A binder for this site on an N-acetyltransferase domain-containing protein from unclassified Candidatus Bathyarchaeota faces mixed chemistry. Nonpolar side chains on β-strands lie beside glycine-containing loops and residues of both charges, so it must cover greasy surface while accommodating polar groups that are costly to strip of water.

The target sequence is: MIQKTAEARRLRPYAPEGLMVLRGPGERYGEGSRWTLADGHGFAEVELMRGSESLRPGTLYVENLEVKREDRGMGHGEALFLRVQGFARNVGALWMQIDSERDAVGFWLRVGFEETGRTFYGGKVSMIKRVPGR

The starting binder, a nanobody (VHH), is: QVQLQESGGGLVQAGGSLRLSCAASGRGFIVLLMAWFRQTPGKEREFVAAINGDSSAILYADSVKGRLTISRGNAKNTVSLQMNVLKPDDTAVYYCAALISPGGKANNYWGQGTQVTVSS

Computed backbone of the complex, before any changes:
Amino acid sequence: MIQKTAEARRLRPYAPEGLMVLRGPGERYGEGSRWTLADGHGFAEVELMRGSESLRPGTLYVENLEVKREDRGMGHGEALFLRVQGFARNVGALWMQIDSERDAVGFWLRVGFEETGRTFYGGKVSMIKRVPGR
Amino acid sequence: QVQLQESGGGLVQAGGSLRLSCAASGRGFIVLLMAWFRQTPGKEREFVAAINGDSSAILYADSVKGRLTISRGNAKNTVSLQMNVLKPDDTAVYYCAALISPGGKANNYWGQGTQVTVSS
Repeated sequence: MIQKTAEARRLRPYAPEGLMVLRGPGERYGEGSRWTLADGHGFAEVELMRGSESLRPGTLYVENLEVKREDRGMGHGEALFLRVQGFARNVGALWMQIDSERDAVGFWLRVGFEETGRTFYGGKVSMIKRVPGR
Repeated sequence: QVQLQESGGGLVQAGGSLRLSCAASGRGFIVLLMAWFRQTPGKEREFVAAINGDSSAILYADSVKGRLTISRGNAKNTVSLQMNVLKPDDTAVYYCAALISPGGKANNYWGQGTQVTVSS
């Protein structure tokens, strides 16, 4: 009844304030590593990568990070990212990775990602960051 | 200080409809996000739908998209889940959750759940 809530609280004594886990880690039956996270201004979809889809073991892939349009330019995207980074730490990720749209590379550089030198279909830029304090 | 109360559960025939409601009561808080989850015995709680404070962002689980609709209720800090074309697979205890920001740490708050049973 309250098992998930208690474990989530135990896993996140320093959890970013204002973050709710909406979905994940999927149905647990064998999917195990994908979450949807939300704050009051936006949401992020993340996956703990396995095998050949990650540049490094223990990588949390950020598939999407979106902030409401009316909240853009107020630091909410960076605040949401910092909360997601705390979540990455809590689930044991050592690295974070994103395939950035070209026009969003500036945001990801600002929050500490570096380009890997790879680009993907559609011109997306592969970027990676070490999880701080790991 | 903050309590979540769910209502609207019950028994319904397949193909029928139900509307669930959840209200966050108390003073001195801001509701940032409200969400519905459901749980069947022996399984983990699963996400159904979420809506933020001004209804500008709504997210649904794939399994319920097109049949279930989350919306803000008429009363402050209230959310509704309109459930249409119900299937036996929708049978579960439905939980309301809220992300609330009182002046200290923000925490997730949960209701006690309301049973929805869909008969064949």

Residues are numbered sequentially along each chain, without an antibody numbering scheme. All structures, and every gain, loss or lack of effect described here, are computed estimates and have not been measured. Mutations are always in the binder, and each variant is compared with the reference, the best design up to that point.

At the outset, binder L33, F37, F47, A50 and N108 cover target M20, L22 and R23. In CDR3, L99 and A106 meet the target's E17–L19 loop, with L99 also reaching D39, while CDR2 residues D54 and S56 lie near target E70.

A106L enlarges a CDR3 alanine that rests against target E17. Predicted affinity falls sharply, and the starting design remains the reference. The variant has no reliably modelled binding mode, so its contacts cannot be read. One possibility is that the binder passes too close to the target loop here to admit a branched side chain.

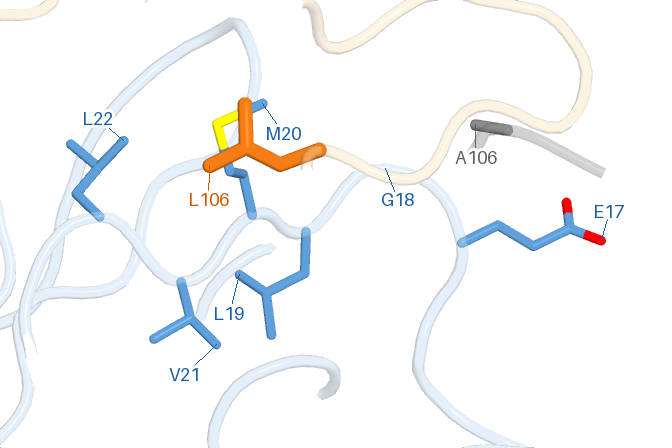
A106L overlaid on the reference pose near target E17–L22, with the old side chain gray, the new one orange and target residues blue. Here and below, any dashes link polar atoms that lie close in one sampled model; a bond that most other predictions lack is treated as absent in the text.

L33F puts an aromatic ring in place of the CDR1 leucine that contacts target M20. This variant is far inferior by the score and is dropped. Its placement on the target is uncertain. Aromatic rings often pair well with methionine, but a broad, rigid ring may not fit the space that leucine fills.

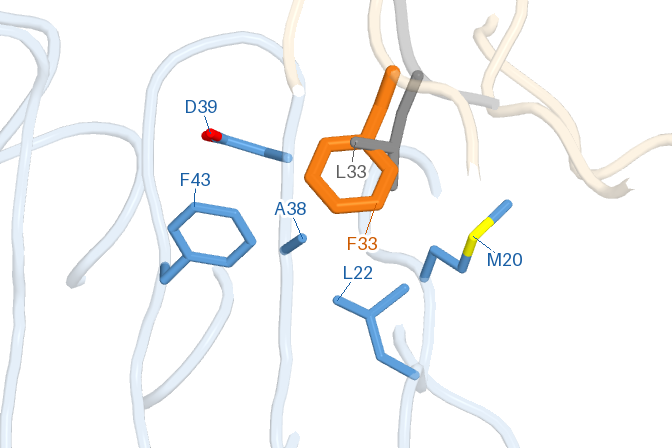
L33F with target M20, L22, A38, D39 and F43.

L99W replaces the CDR3 leucine lying against target G18, L19 and D39. The result is expected to be a much weaker binder, and no dependable complex emerges. Glycine has no side chain, so the binder here probably sits close to target backbone, with little room for an indole.

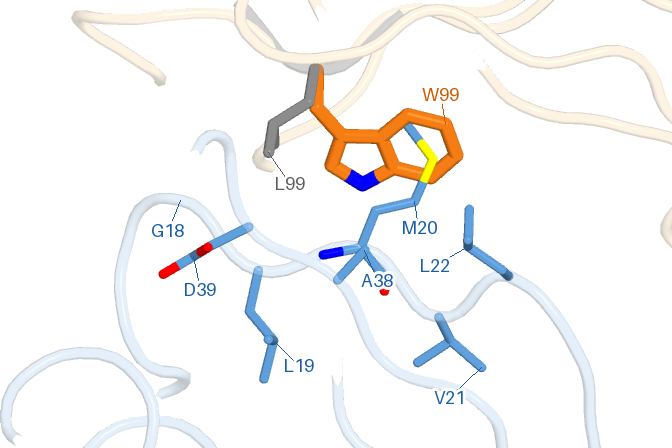
L99W overlaid on the reference pose near target G18, L19, M20 and D39.

L33I exchanges the leucine on target M20 for its isomer. Predicted affinity falls, though less steeply than with phenylalanine, and the binding mode is again unresolved. Isoleucine keeps the volume and nonpolar character but branches nearer the backbone, which suggests that shape matters at this position.

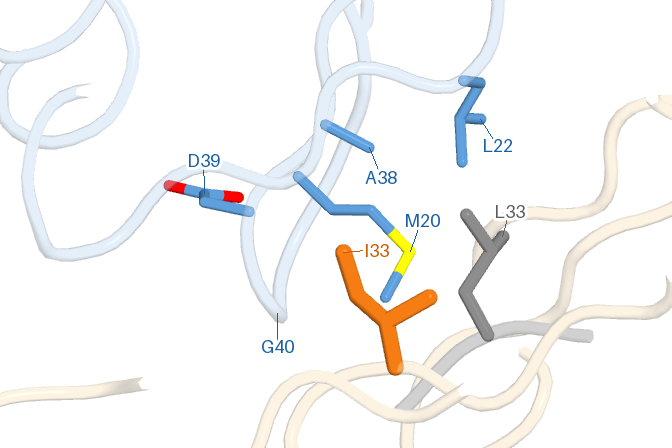
L33I with target M20, L22 and A38–G40.

L99G removes the side chain that spans target G18, L19 and D39. By the score the variant is greatly inferior, and it cannot be placed on the target with confidence. Glycine presumably leaves a gap and loosens CDR3. Taken with the tryptophan result, this points to a need for a side chain of intermediate size.

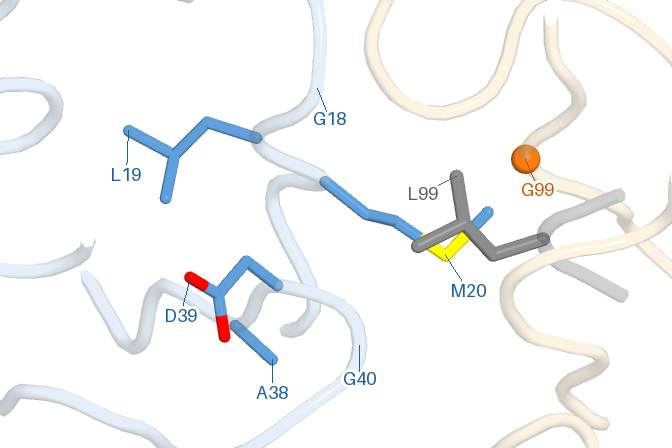
L99G with target G18–M20 and A38–G40.

A98N introduces an amide at a CDR3 alanine that only grazes target M20. A large drop in predicted affinity follows, with no well-defined complex. So slight a contact does not explain the loss. The larger, polar side chain may instead disturb the nanobody's own packing at the base of CDR3.

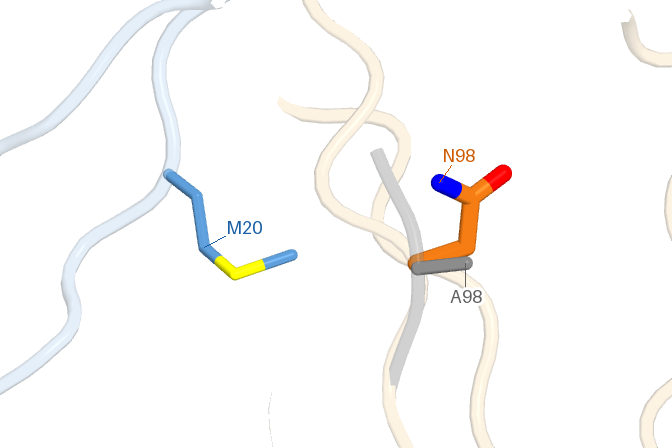
A98N overlaid on the reference pose beside target M20.

L32E places a carboxylate at a CDR1 leucine in marginal contact with target G40. The variant is superior by the score and becomes the reference. E32 stays just as peripheral, but binder A97 now contacts target M20. Glutamate may suit a partly exposed position better than leucine and let neighbouring residues settle, although no direct interaction of E32 accounts for the gain.

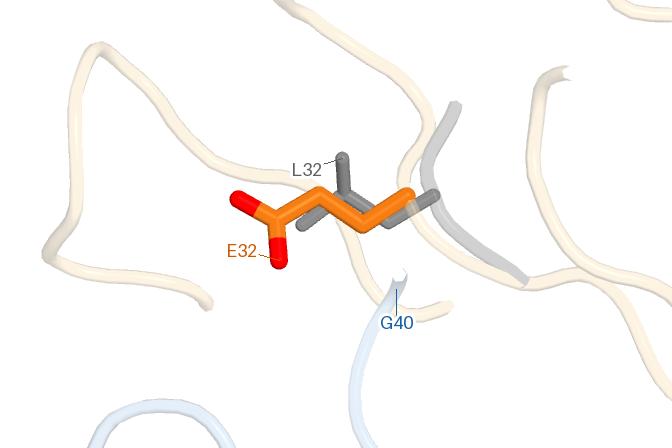
L32E beside target G40.

L33E, made on this L32E background, puts the same charge on the next residue, a leucine that now touches target M20 and A38. Predicted affinity drops steeply, and the mutation is discarded. No trustworthy pose is obtained, but burying a carboxylate against methionine and alanine would cost its hydration with nothing to compensate. All three replacements are consistent with a snug, nonpolar fit for leucine.

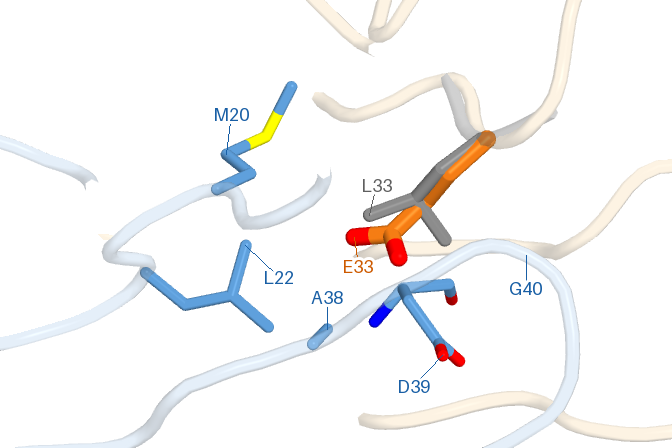
L33E overlaid on the reference pose near target M20, L22 and A38–G40.

N52S shortens a CDR2 asparagine that hydrogen-bonds to the backbone of target G40. This design is expected to be a stronger binder, and L32E+N52S becomes the reference. S52 simply sits against G40, without the hydrogen bond. The binder shifts, losing the contacts of A97 with target M20 and of K105 with target E17. The smaller residue may let CDR2 seat more comfortably on the glycine loop, but the contacts alone do not explain the improvement.

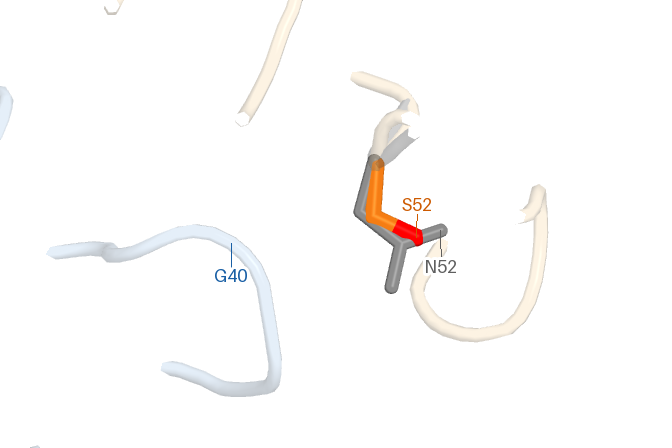
N52S beside target G40, with the previous binder overlaid on the new pose.

L99F tests a ring smaller than tryptophan's in place of the leucine on target G18, L19 and D39. It is markedly inferior by the score, and its orientation on the target is undetermined. Phenylalanine is as nonpolar as leucine, so size and shape are the likelier causes.

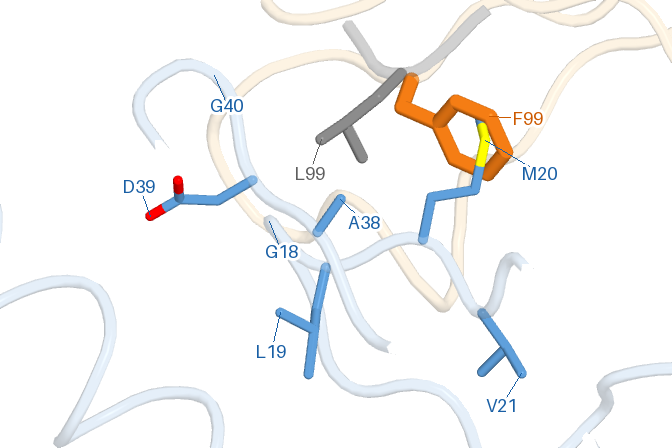
L99F overlaid on the reference pose near target G18–V21 and A38–G40.

L59Q changes a CDR2 leucine that lies on target F43 to a polar residue of similar size. Predicted affinity falls, and leucine is kept. Q59 still touches F43, but an amide is probably a poorer partner for the phenyl ring than a hydrocarbon is.

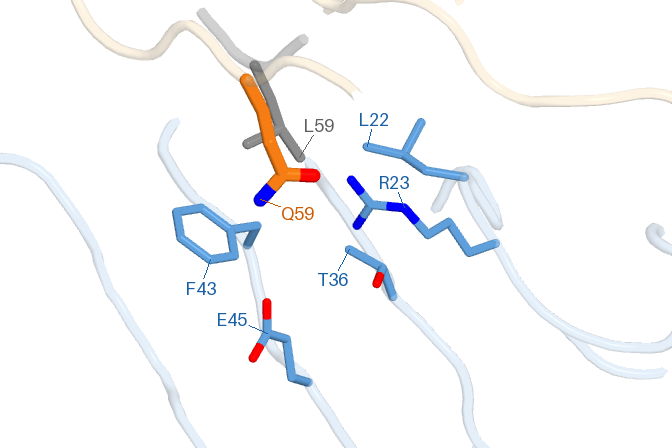
L59Q with target L22, R23, T36, F43 and E45.

A50G deletes the CDR2 methyl group that meets target L22. The variant is expected to bind more weakly than the reference. G50 makes no persistent target contact, the binder moves, and S56 loses its contact with target K68. Even a single methyl appears to help hold the binder in register over L22.

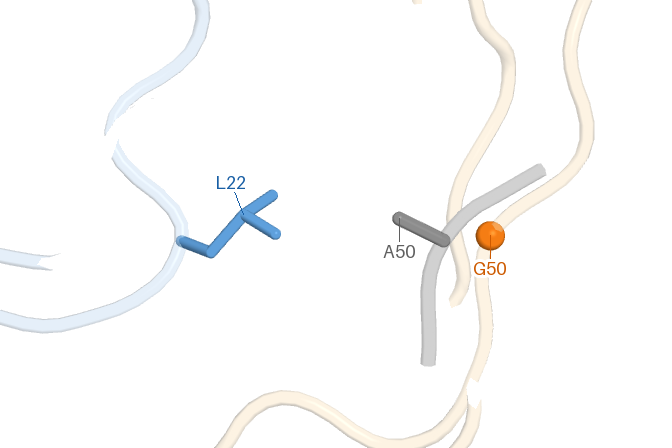
A50G beside target L22.

L99W is now made on the L32E+N52S background, where the leucine still contacts target G18, L19 and D39. Predicted affinity again falls by a wide margin, and no credible complex forms in the model. The CDR1 and CDR2 mutations have apparently opened no extra room at this position.

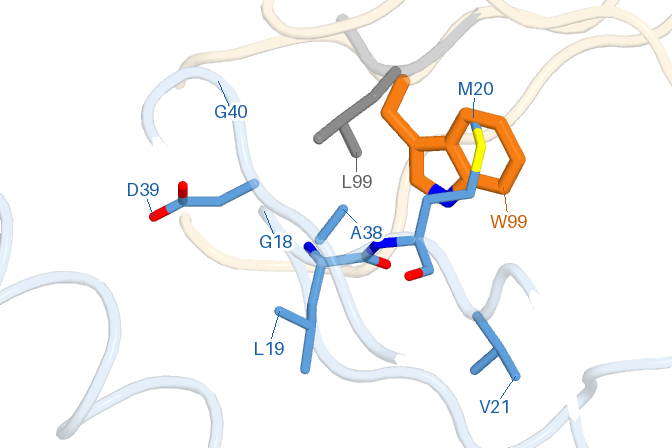
L99W overlaid on the reference pose near target G18–V21 and A38–G40.

N107Y installs a phenol ring at a CDR3 asparagine that brushes target E17 and G18. The expected result is a far weaker binder, and the reference stands. Without a dependable pose the cause is unclear. Tyrosine could crowd the target loop, or asparagine could be supporting a CDR3 conformation that tyrosine does not favor.

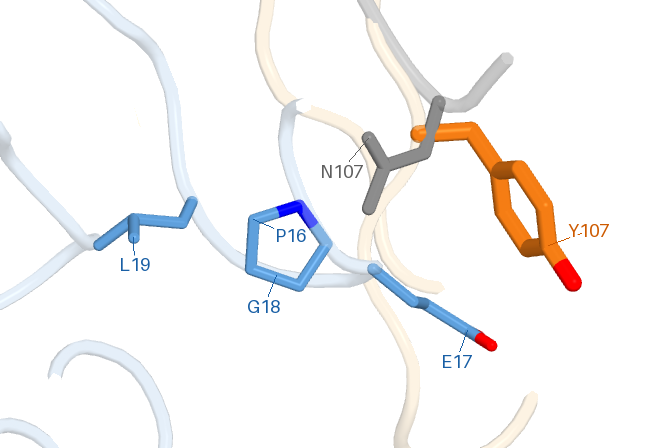
N107Y overlaid on the reference pose near target P16–L19.

A50L adds three carbons to the alanine on target L22. The variant is inferior by the score and is set aside. L50 keeps the contact with L22, but the binder is displaced, with F47 leaving target R23 and L59 leaving target F43. Leucine seems to act as a wedge where glycine leaves a void, making alanine the best fit of the three.

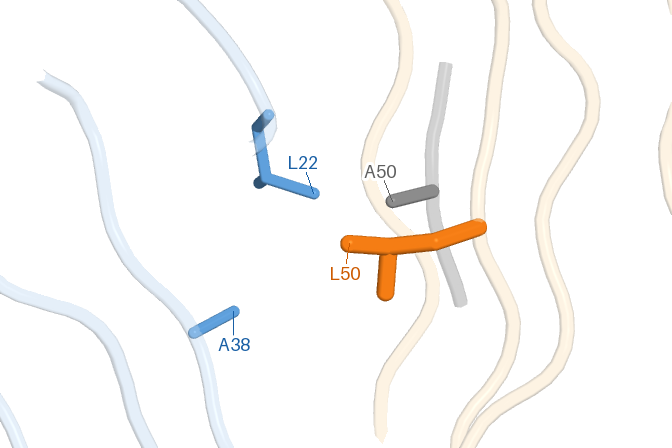
A50L with target L22 and A38.

L59E substitutes an acid for the leucine on target F43. Predicted affinity declines, so the reference is unchanged. E59 retains the F43 contact and forms a salt bridge with target R23, but it also approaches the like charge of target E45. Repulsion may offset the new ion pair. Since neutral glutamine is also inferior, the simpler shared explanation is the loss of a nonpolar partner for F43.

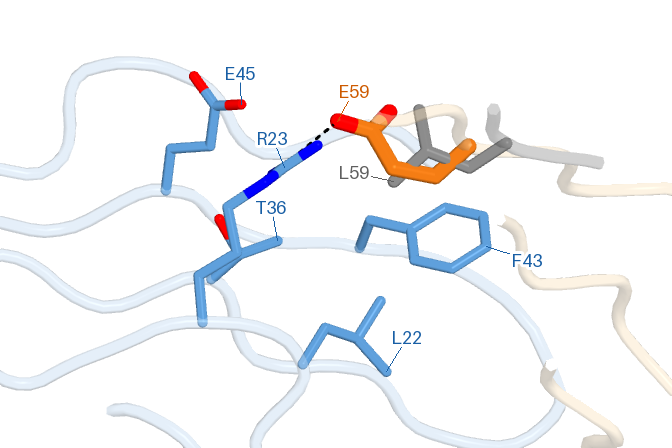
L59E with target L22, R23, T36, F43 and E45.

A57M lengthens a CDR2 alanine that only just reaches target H41 and G42. Predicted affinity rises, and the variant becomes the reference. M57 lies against G42 and the pose adjusts. Binder D54 gains a salt bridge and S56 a hydrogen bond, both with target K68, while A97 regains target M20. The flexible methionine plausibly fills space over the glycine and sets CDR2 where its polar groups can reach the lysine.

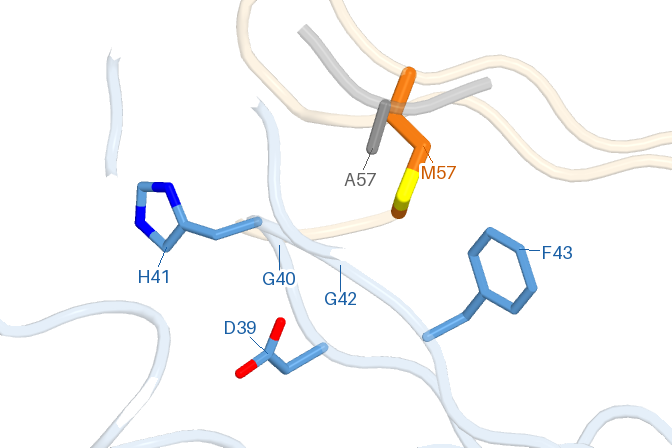
A57M with target D39–F43.

The best design overall is L32E+N52S+A57M. It is far superior to the starting nanobody by the score, and its interface is modelled with confidence.

Its sequence is: QVQLQESGGGLVQAGGSLRLSCAASGRGFIVELMAWFRQTPGKEREFVAAISGDSSMILYADSVKGRLTISRGNAKNTVSLQMNVLKPDDTAVYYCAALISPGGKANNYWGQGTQVTVSS

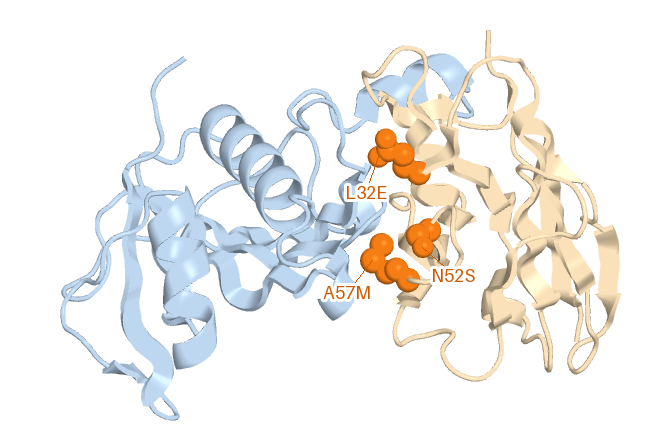
The final complex, with the target pale blue, the binder pale orange and the side chains that differ from the start as orange spheres.

For this target, the predictions favor a closely fitted nonpolar core over M20 and L22. Binder L33, A35, F37 and A97 surround M20, while F37 and F47 cover L22. Among the residues compared, leucine is preferred at 33, at 99 against target G18, L19 and D39, and at 59 against target F43. Alanine is preferred at 50, 98 and 106, and asparagine at 107. The modelled complex also has hydrogen bonds from binder A106 and N108 to the backbone of target G18 and L19.

The predicted gains come from the rim: glutamate at 32 and a small serine at 52 near target G40, and methionine at 57 over target G42, with D54 and S56 engaging target K68. The predictions argue against aromatic rings at 33, 99 and 107, added bulk at 50, 98 and 106, and glycine at 50 or 99. They also disfavor branching near the backbone or a negative charge at 33, and polar groups against target F43, even one that forms a salt bridge.